# Fitting a minibinder to a Chamaesiphon sensory transduction regulator

A tryptophan sits on a helix of our target, a bacterial sensory transduction regulator from Chamaesiphon. It belongs to a mostly helical site where aromatic and aliphatic side chains mix with acids and glutamines. What should a 69-residue minibinder offer such a surface?

Target sequence: MTPQDIQSFLTNRFGRQLTIADADSYQVDTPDYRLLIILSAQQSWVRMLVPIAPAAEAMTFVEEFLSANFDDTLETRYAINQGVLWGVWQHSVAGLTTEDFSTAIDRSIDLKRVGIDRAFQDFATKQVKAIVSIAKQRGDTLEQTMQTLDRFYAEGVMGDIGTTEDVRKEMMTAWQYQLERLWNEE

Starting binder: SLFLDTLKLFNYVSNNIEELTDEEVEEIKKEGLKLYQKGREDKNPKIKRYIKFLLMFIFPLIAFYWPGN

In silico complex, binder last:
């Protein structure tokens, strides 16, 4: 592609949602996502950025985002910079095809659509598996582990707050689901 | 936000679990229940689910990792 091909492609795809800030800078604004497309000063490289979430909401899941960069994000990546979790892509302009540019847009939008949800799910699974591992090391069954959790919630929860029985039941239902799902997985 | 407050509590417990006093553990349990009740009223289904999971997990962190047990 040429720099003119990039501008023409973006204009055709995004129409009124596209703002041309200057010769090297494009912004797409939709209800669901923002894209920044930036050419280098020599127009030799193009960079695509999508803001995903505040970094403060993402920092707990940094390991899961790094693992996703290895397994899941293909030519895009997660990055934290200046208090924001970003999706990032970059390529040389001279070697760039229209198909690869279109695919990069689609994948960047998809990183925003997913948000932190996949990383949160992977983190959650890791945490439950850690509890399962400890319980098995103690020689506990799934049912014995449920009894341990139930006693702990009963002692910590029921003594101090008048509406704690519905909270206890809700948490125990969630734990039963997680333990049944993960007890026999490694 | 409520999600950030929940993340801060979860991370505090996780990072300090070995050094918590009995009084700190009781305060964490009370604060965790308060955040849980507020989180049940959040309008965003994903945020509600994230808060529920984080707070659900604070008690097992104490039960399985706190030396005072």
């Amino acid at each position: 592609m040429t720099p003119q091909d990039i501008q023409s492609f973006l204009t055709n795809r995004f129409g009124r949602q596209l703002t041309i800030a200057d010769a090297d800078s494009y912004q797409v604004d939709t209800p669901d996502y923002r894209l920044l497309i930036i050419l280098s000063a020599q127009q030799s490289w193009v960079r695509m950025l999508v803001p995903i979430a505040p970094a403060a909401e993402a920092m707990t899941f940094v390991e899961e985002f790094l693992s996703a960069n290895f397994d899941d994000t293909l030519e895009t990546r997660y990055a934290i910079n200046q208090g924001v979790l970003w999706g990032v892509w970059q390529h040389s302009v001279a070697g760039l095809t229209t198909e690869d540019f279109s695919t990069a847009i689609d994948r960047s939008i998809d990183l925003k659509r997913v948000g932190i949800d996949r990383a949160f799910q992977d983190f959650a699974t890791k945490q439950v598996k850690a509890i399962v591992s400890i319980a098995k090391q103690r020689g506990d069954t799934l049912e014995q582990t449920m009894q341990t959790l139930d006693r702990f919630y009963a002692e910590g929860v029921m003594g101090d707050i008048g509406t704690t029985e519905d909270v206890r039941k809700e948490m125990m239902t969630a734990w039963q689901y997680q333990l049944e799902r993960l007890w026999n997985e490694e | 936000s409520l999600f950030l407050d929940t993340l801060k509590l979860f991370n505090y417990v996780s990072n300090n679990i070995e050094e918590l006093t009995d009084e700190e553990v009781e305060e964490i349990k009370k604060e965790g229940l308060k955040l849980y009740q507020k989180g049940r009223e959040d309008k965003n289904p994903k945020i509600k689910r994230y808060i529920k999971f984080l707070l659900m997990f604070i008690f097992p962190l104490i039960a399985f990792y706190w030396p005072g047990n």

That tryptophan is the target's W175, and the binder's third helix lies against it. Each round makes one or more swaps in the incumbent, the best design so far. Every structure and every change in binding described here is a computed prediction, not a measurement.

## Round 1: Y36S

Problem: What happens when Y36S shortens a side chain on the binder's second helix?

Solution: Predicted binding is reduced. Y36 rests on the target's V167 and M171 and hydrogen-bonds to E170, whereas serine only grazes V167. The binder's R40 also loses its salt bridges to the target's D166 and E170. A hydroxyl apparently achieves little here without a ring to extend its reach and cover the nonpolar surface. The incumbent stays.

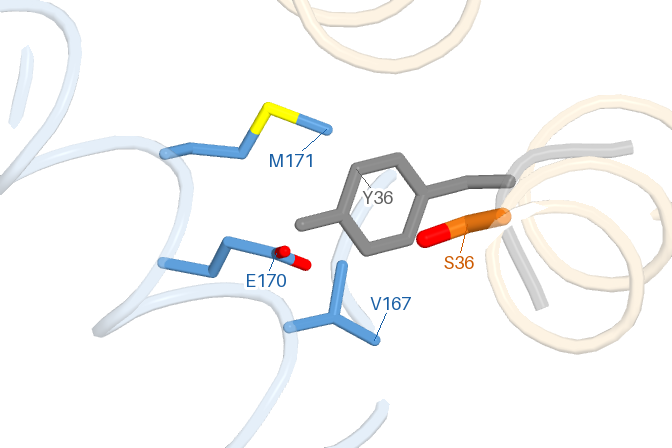
Y36S, with the old side chain in gray, the new one in orange and the target's V167, E170 and M171 in blue. In every panel, a dashed line is a polar contact in that particular model; the discussion ignores those that don't recur across predictions.

## Round 2: F3N

Problem: How does the design respond to F3N, near the start of the first helix?

Solution: It ranks far worse, and F3 is kept. The phenylalanine lies against the target's E57 and I116, while asparagine finds no lasting partner. The binder's Y50 and F53 also lose some packing. A short, polar amide is probably a poor substitute for a broad nonpolar face.

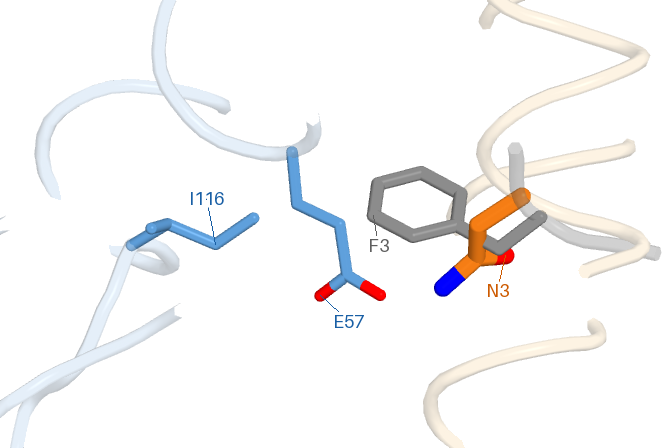
F3N beside the target's E57 and I116.

## Round 3: F10R and E26G

Problem: Suppose we combine F10R in the first helix with E26G in the second. What follows?

Solution: Predicted binding is greatly reduced, so neither swap is carried forward. Arginine keeps phenylalanine's contact with the target's F123 and adds a hydrogen bond to Q127, but the binder's R40 loses its salt bridges. Position 26 has no steady contact before or after. Partly burying a charge may be costly, and glycine may loosen the helix; this pair cannot separate the effects.

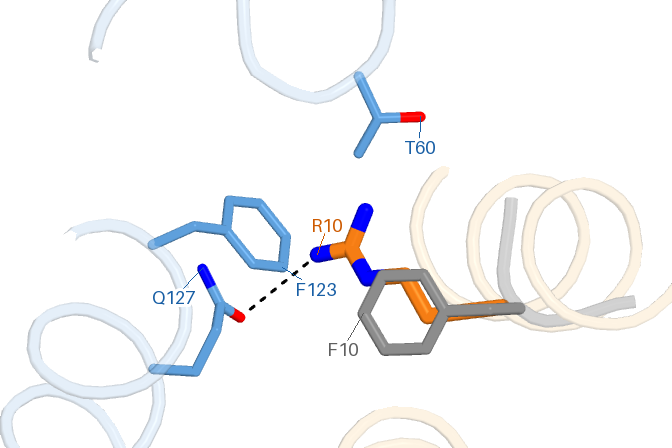
F10R with the target's T60, F123 and Q127.

## Round 4: Y65F

Problem: Y65F removes a hydroxyl late in the third helix. Does the ranking move?

Solution: Predicted binding is essentially unchanged. Either ring leans on the target's I134, which suggests that the hydroxyl contributes little. The incumbent keeps Y65.

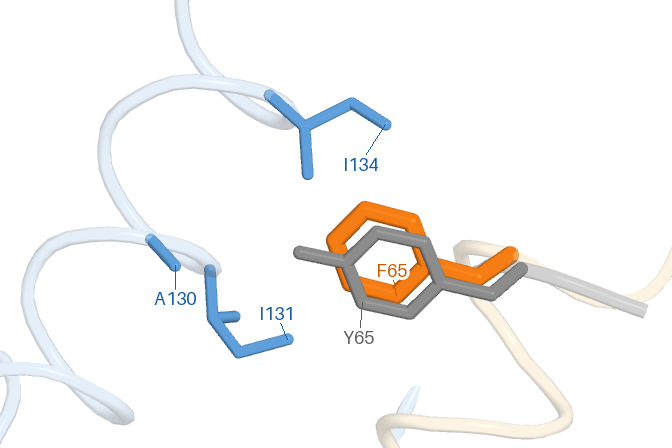
Y65F near the target's A130, I131 and I134.

## Round 5: Y65L

Problem: What about an aliphatic side chain at the same position, Y65L?

Solution: This ranks about level with the incumbent, which stays. Leucine takes over the contact with the target's I134. That spot seems to accept a sizeable nonpolar group, aromatic or otherwise.

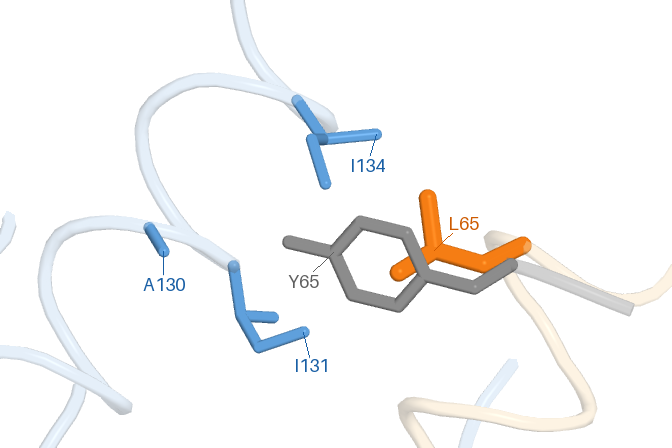
Y65L near the target's A130, I131 and I134.

## Round 6: E26R and Y36R

Problem: E26R and Y36R put arginines on the second helix. What do you expect?

Solution: The variant ranks far worse and is dropped. It cannot be placed reliably on the target, so we have no new contacts to read. E26 has no steady partner in the incumbent, while Y36 engages the target's V167, E170 and M171. Round 1 makes the loss of tyrosine a plausible cause, though the charge reversal at 26 may contribute.

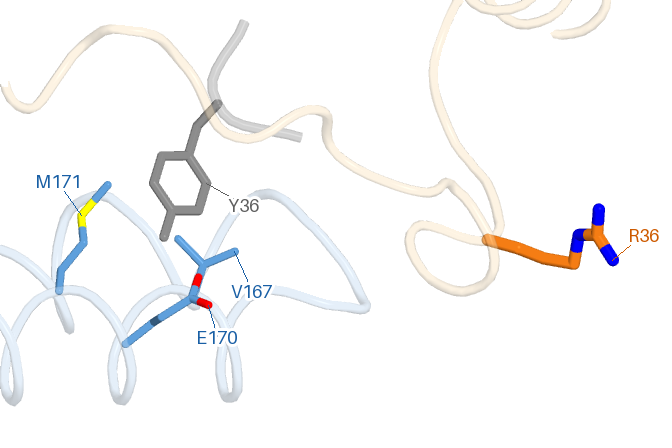
Y36R laid onto the earlier design's pose, with the target's V167, E170 and M171.

## Round 7: F10A and Y50F

Problem: Where does a design rank with F10A in the first helix and Y50F in the third?

Solution: Far worse, so the incumbent stands. The modelled placement is uncertain, and we can reason only from what is removed. Alanine lacks the ring that meets the target's F123. Phenylalanine could still cover the target's I116 and F120, but cannot make Y50's hydrogen bond to D117. Either loss, or both, could matter.

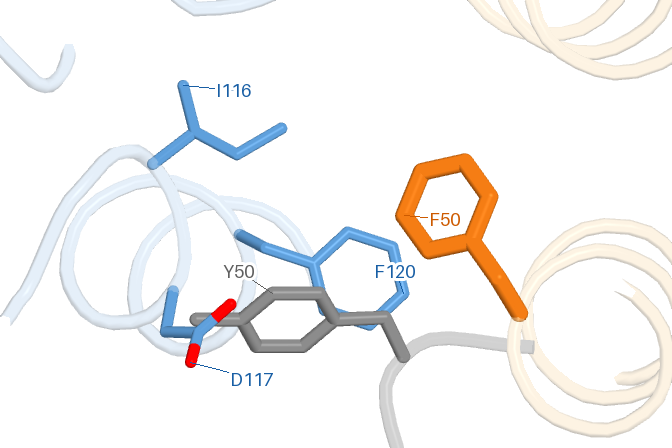
Y50F with the target's I116, D117 and F120.

## Round 8: R40N and A63W

Problem: What is the net effect of R40N in the second helix and A63W in the third?

Solution: Predicted binding is reduced, and both swaps are set aside. Tryptophan keeps alanine's contact with the target's F152 and also reaches T148. Asparagine, however, gives up arginine's salt bridges to the target's D166 and E170 and gains no partner. Lost charge pairing may outweigh the added packing, or the bulky ring may itself fit poorly.

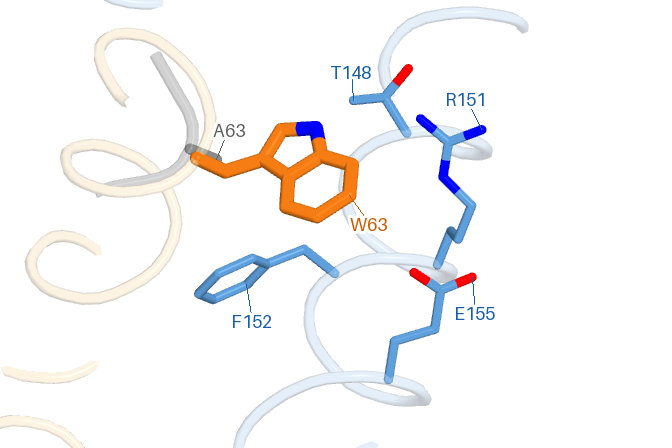
A63W among the target's T148, R151, F152 and E155.

## Round 9: R49E

Problem: R49E reverses a charge on the third helix. How does the design fare?

Solution: It ranks about the same, and R49 remains. The salt bridge to the target's D117 disappears, and glutamate makes no steady contact. Perhaps water competes well for these charges, leaving their pairing with little net value.

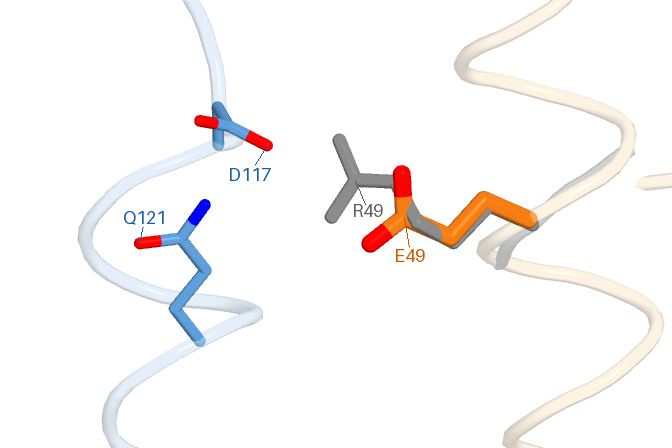
R49E beside the target's D117 and Q121.

## Round 10: K46G

Problem: One turn earlier on that helix, what does K46G do?

Solution: Predicted binding is sharply reduced, so K46 is retained. Lysine only brushes the target's R113, V114 and D117, and glycine holds on to none of them. The binder's R40 also loses its bridge to the target's D166, but these changes hardly explain so large a drop. Glycine's flexibility may destabilize the helix that carries much of the interface.

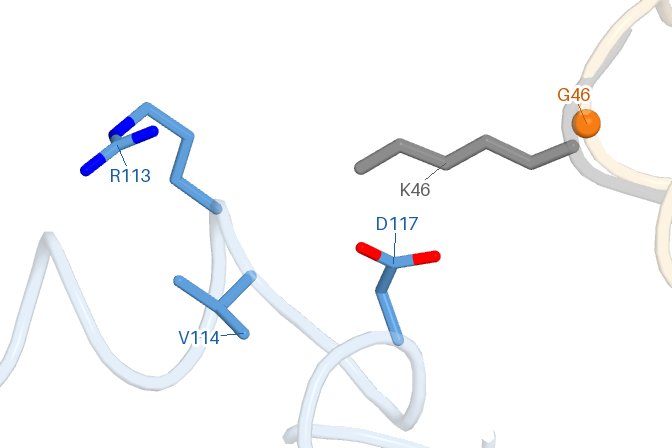
K46G near the target's R113, V114 and D117.

## Round 11: F10Y and F53Y

Problem: F10Y and F53Y add hydroxyls to rings on the first and third helices. What is the result?

Solution: The variant ranks better and becomes the incumbent. Y10 stays on the target's F123, adds contact with T60 and hydrogen-bonds to Q127. Y53 stays on the target's F120 and exchanges A124 and V128 for packing and a hydrogen bond with Q178. Tyrosine seems suited to places where a glutamine borders an aromatic patch, although we cannot credit either swap alone.

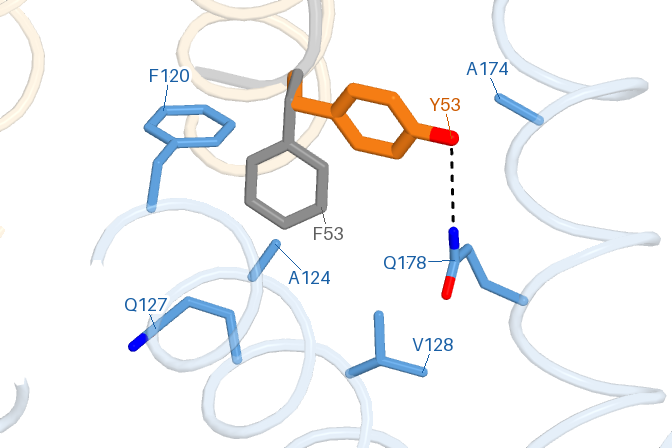
F53Y with the target's F120, A124, Q127, V128, A174 and Q178.

## Round 12: L54Q

Problem: How does L54Q, in the middle of the third helix, compare with this new incumbent?

Solution: It ranks far worse and is discarded. Leucine presses against the target's F120, whereas glutamine merely skims T60, F61, F120 and F123. In this largely aromatic neighborhood, an amide probably sheds water without finding hydrogen bonds to compensate.

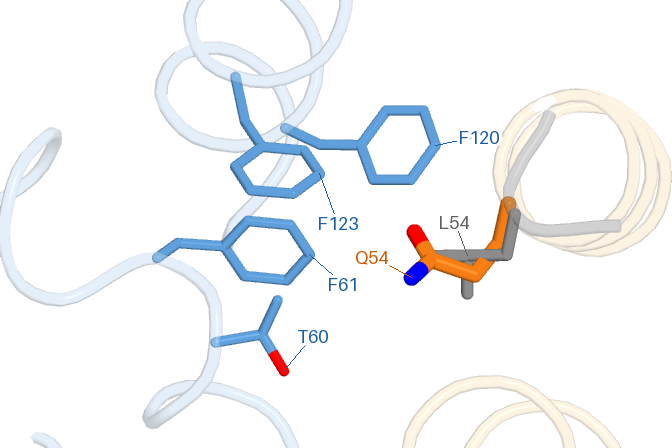
L54Q among the target's T60, F61, F120 and F123.

## Round 13: F57Y

Problem: F57Y adds a hydroxyl one turn farther along. What would you predict?

Solution: Predicted binding is much reduced, and F57 stays. Both rings contact the target's A124, Q127, V128 and W175, and tyrosine even adds a hydrogen bond to the backbone of A124. The contacts alone do not explain the result. The pocket may be too snug for the extra oxygen, or burying it may cost more than the bond repays.

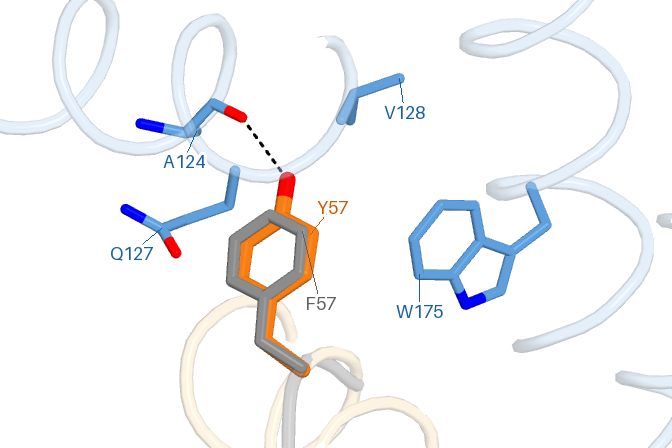
F57Y among the target's A124, Q127, V128 and W175.

## Round 14: L55V

Problem: What comes of L55V, which shortens a nonpolar side chain on the third helix?

Solution: Predicted binding is improved, and V55 joins the incumbent. Leucine scarcely meets the target's M171, while valine settles against it. The binder's K46 also gains packing on the target's D117. Valine branches closer to the backbone, a shape that may let the helix seat more closely.

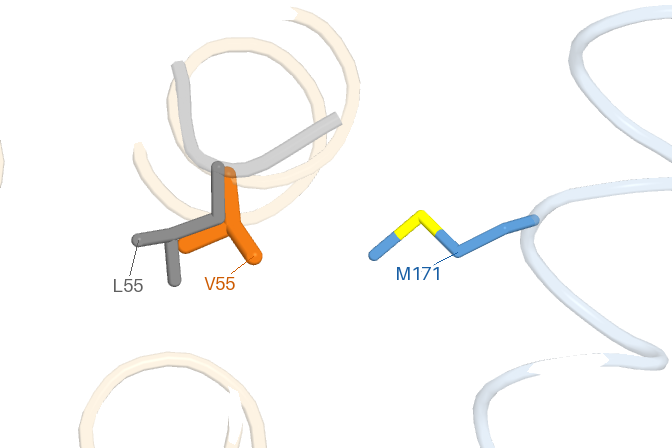
L55V beside the target's M171.

## Round 15: P60A

Problem: P60A replaces a proline within the third helix. Where does that leave us?

Solution: With a design that ranks better and takes over as incumbent. Alanine keeps proline's contacts with the target's I131 and W175 but loses L149. The binder's F57 and F59 gain packing on the target's F123 and F152, respectively. Other contacts lapse, including the binder's R40 bridge to D166 and its M56 backbone hydrogen bond to Y153. Alanine restores the backbone NH that proline lacks, so a more regular helix may outweigh those losses.

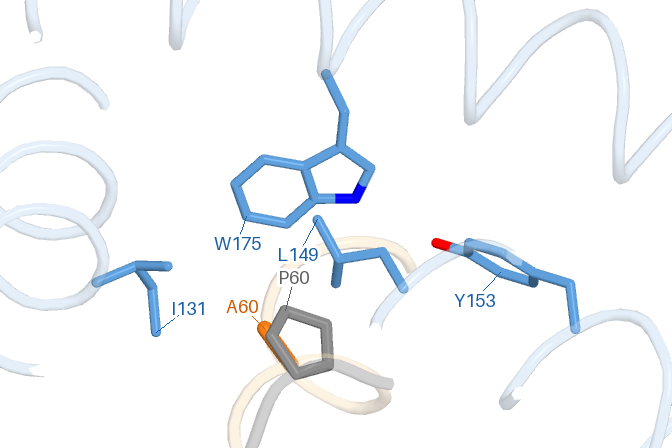
P60A with the target's I131, L149, Y153 and W175.

## Round 16: K29Y

Problem: K29Y trades a charge for a ring on the second helix. How does it compare?

Solution: Predicted binding is about unchanged, so K29 remains. Tyrosine keeps lysine's contacts with the target's F152 and G156, adds I161 and hydrogen-bonds to the backbone of F152. The added contacts bring no clear advantage, for reasons the structure does not reveal.

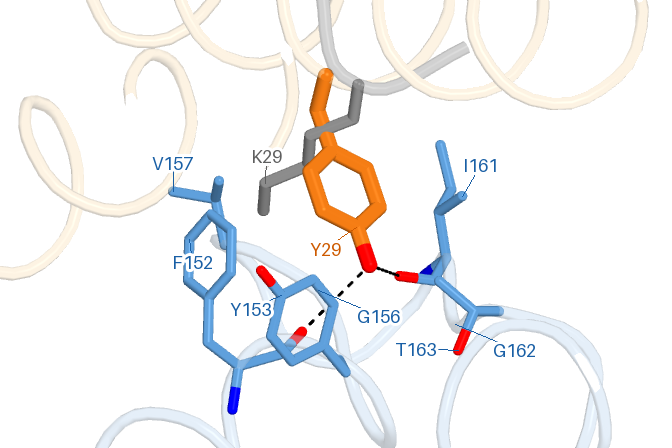
K29Y with nearby target residues, including F152, G156 and I161.

## What does this target want?

The best design overall is the incumbent from round 15. It carries F10Y, F53Y, L55V and P60A, ranks far better than the start, and has a confidently predicted interface.

Final binder: SLFLDTLKLYNYVSNNIEELTDEEVEEIKKEGLKLYQKGREDKNPKIKRYIKYLVMFIFALIAFYWPGN

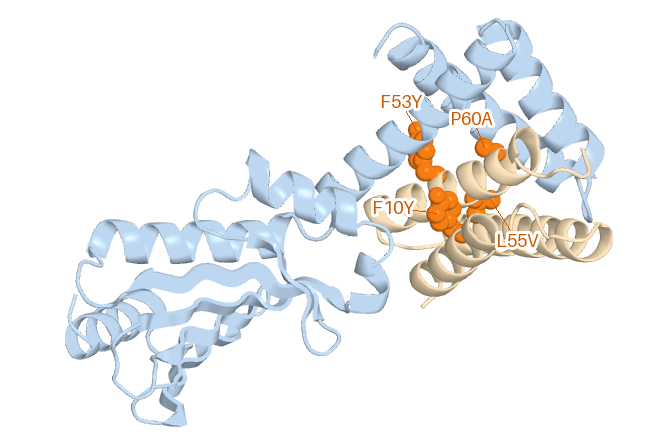
The final complex, with the target in pale blue, the binder in pale orange and side chains that differ from the start as orange spheres.

The predictions favor a largely nonpolar third helix on the binder: leucine at 54 against the target's F120, valine at 55 against M171, and phenylalanine at 57 and alanine at 60 against W175. From the other helices, they favor phenylalanine at 3 on the target's E57 and I116, and tyrosine at 36 spanning V167, M171 and E170.

Tyrosine also appears to suit other places where its ring can pack while its hydroxyl meets a polar side chain. The binder's Y10, Y50 and Y53 reach the target's Q127, D117 and Q178, respectively, though the evidence for them, as for the binder's R40, comes only from paired swaps. Binder positions 29, 49 and 65 tolerate the alternatives tried.

For predicted binding, avoid polar amides at binder positions 3 and 54, a hydroxyl on the ring at 57, loss of the ring at 36, and glycine within the helix at 46.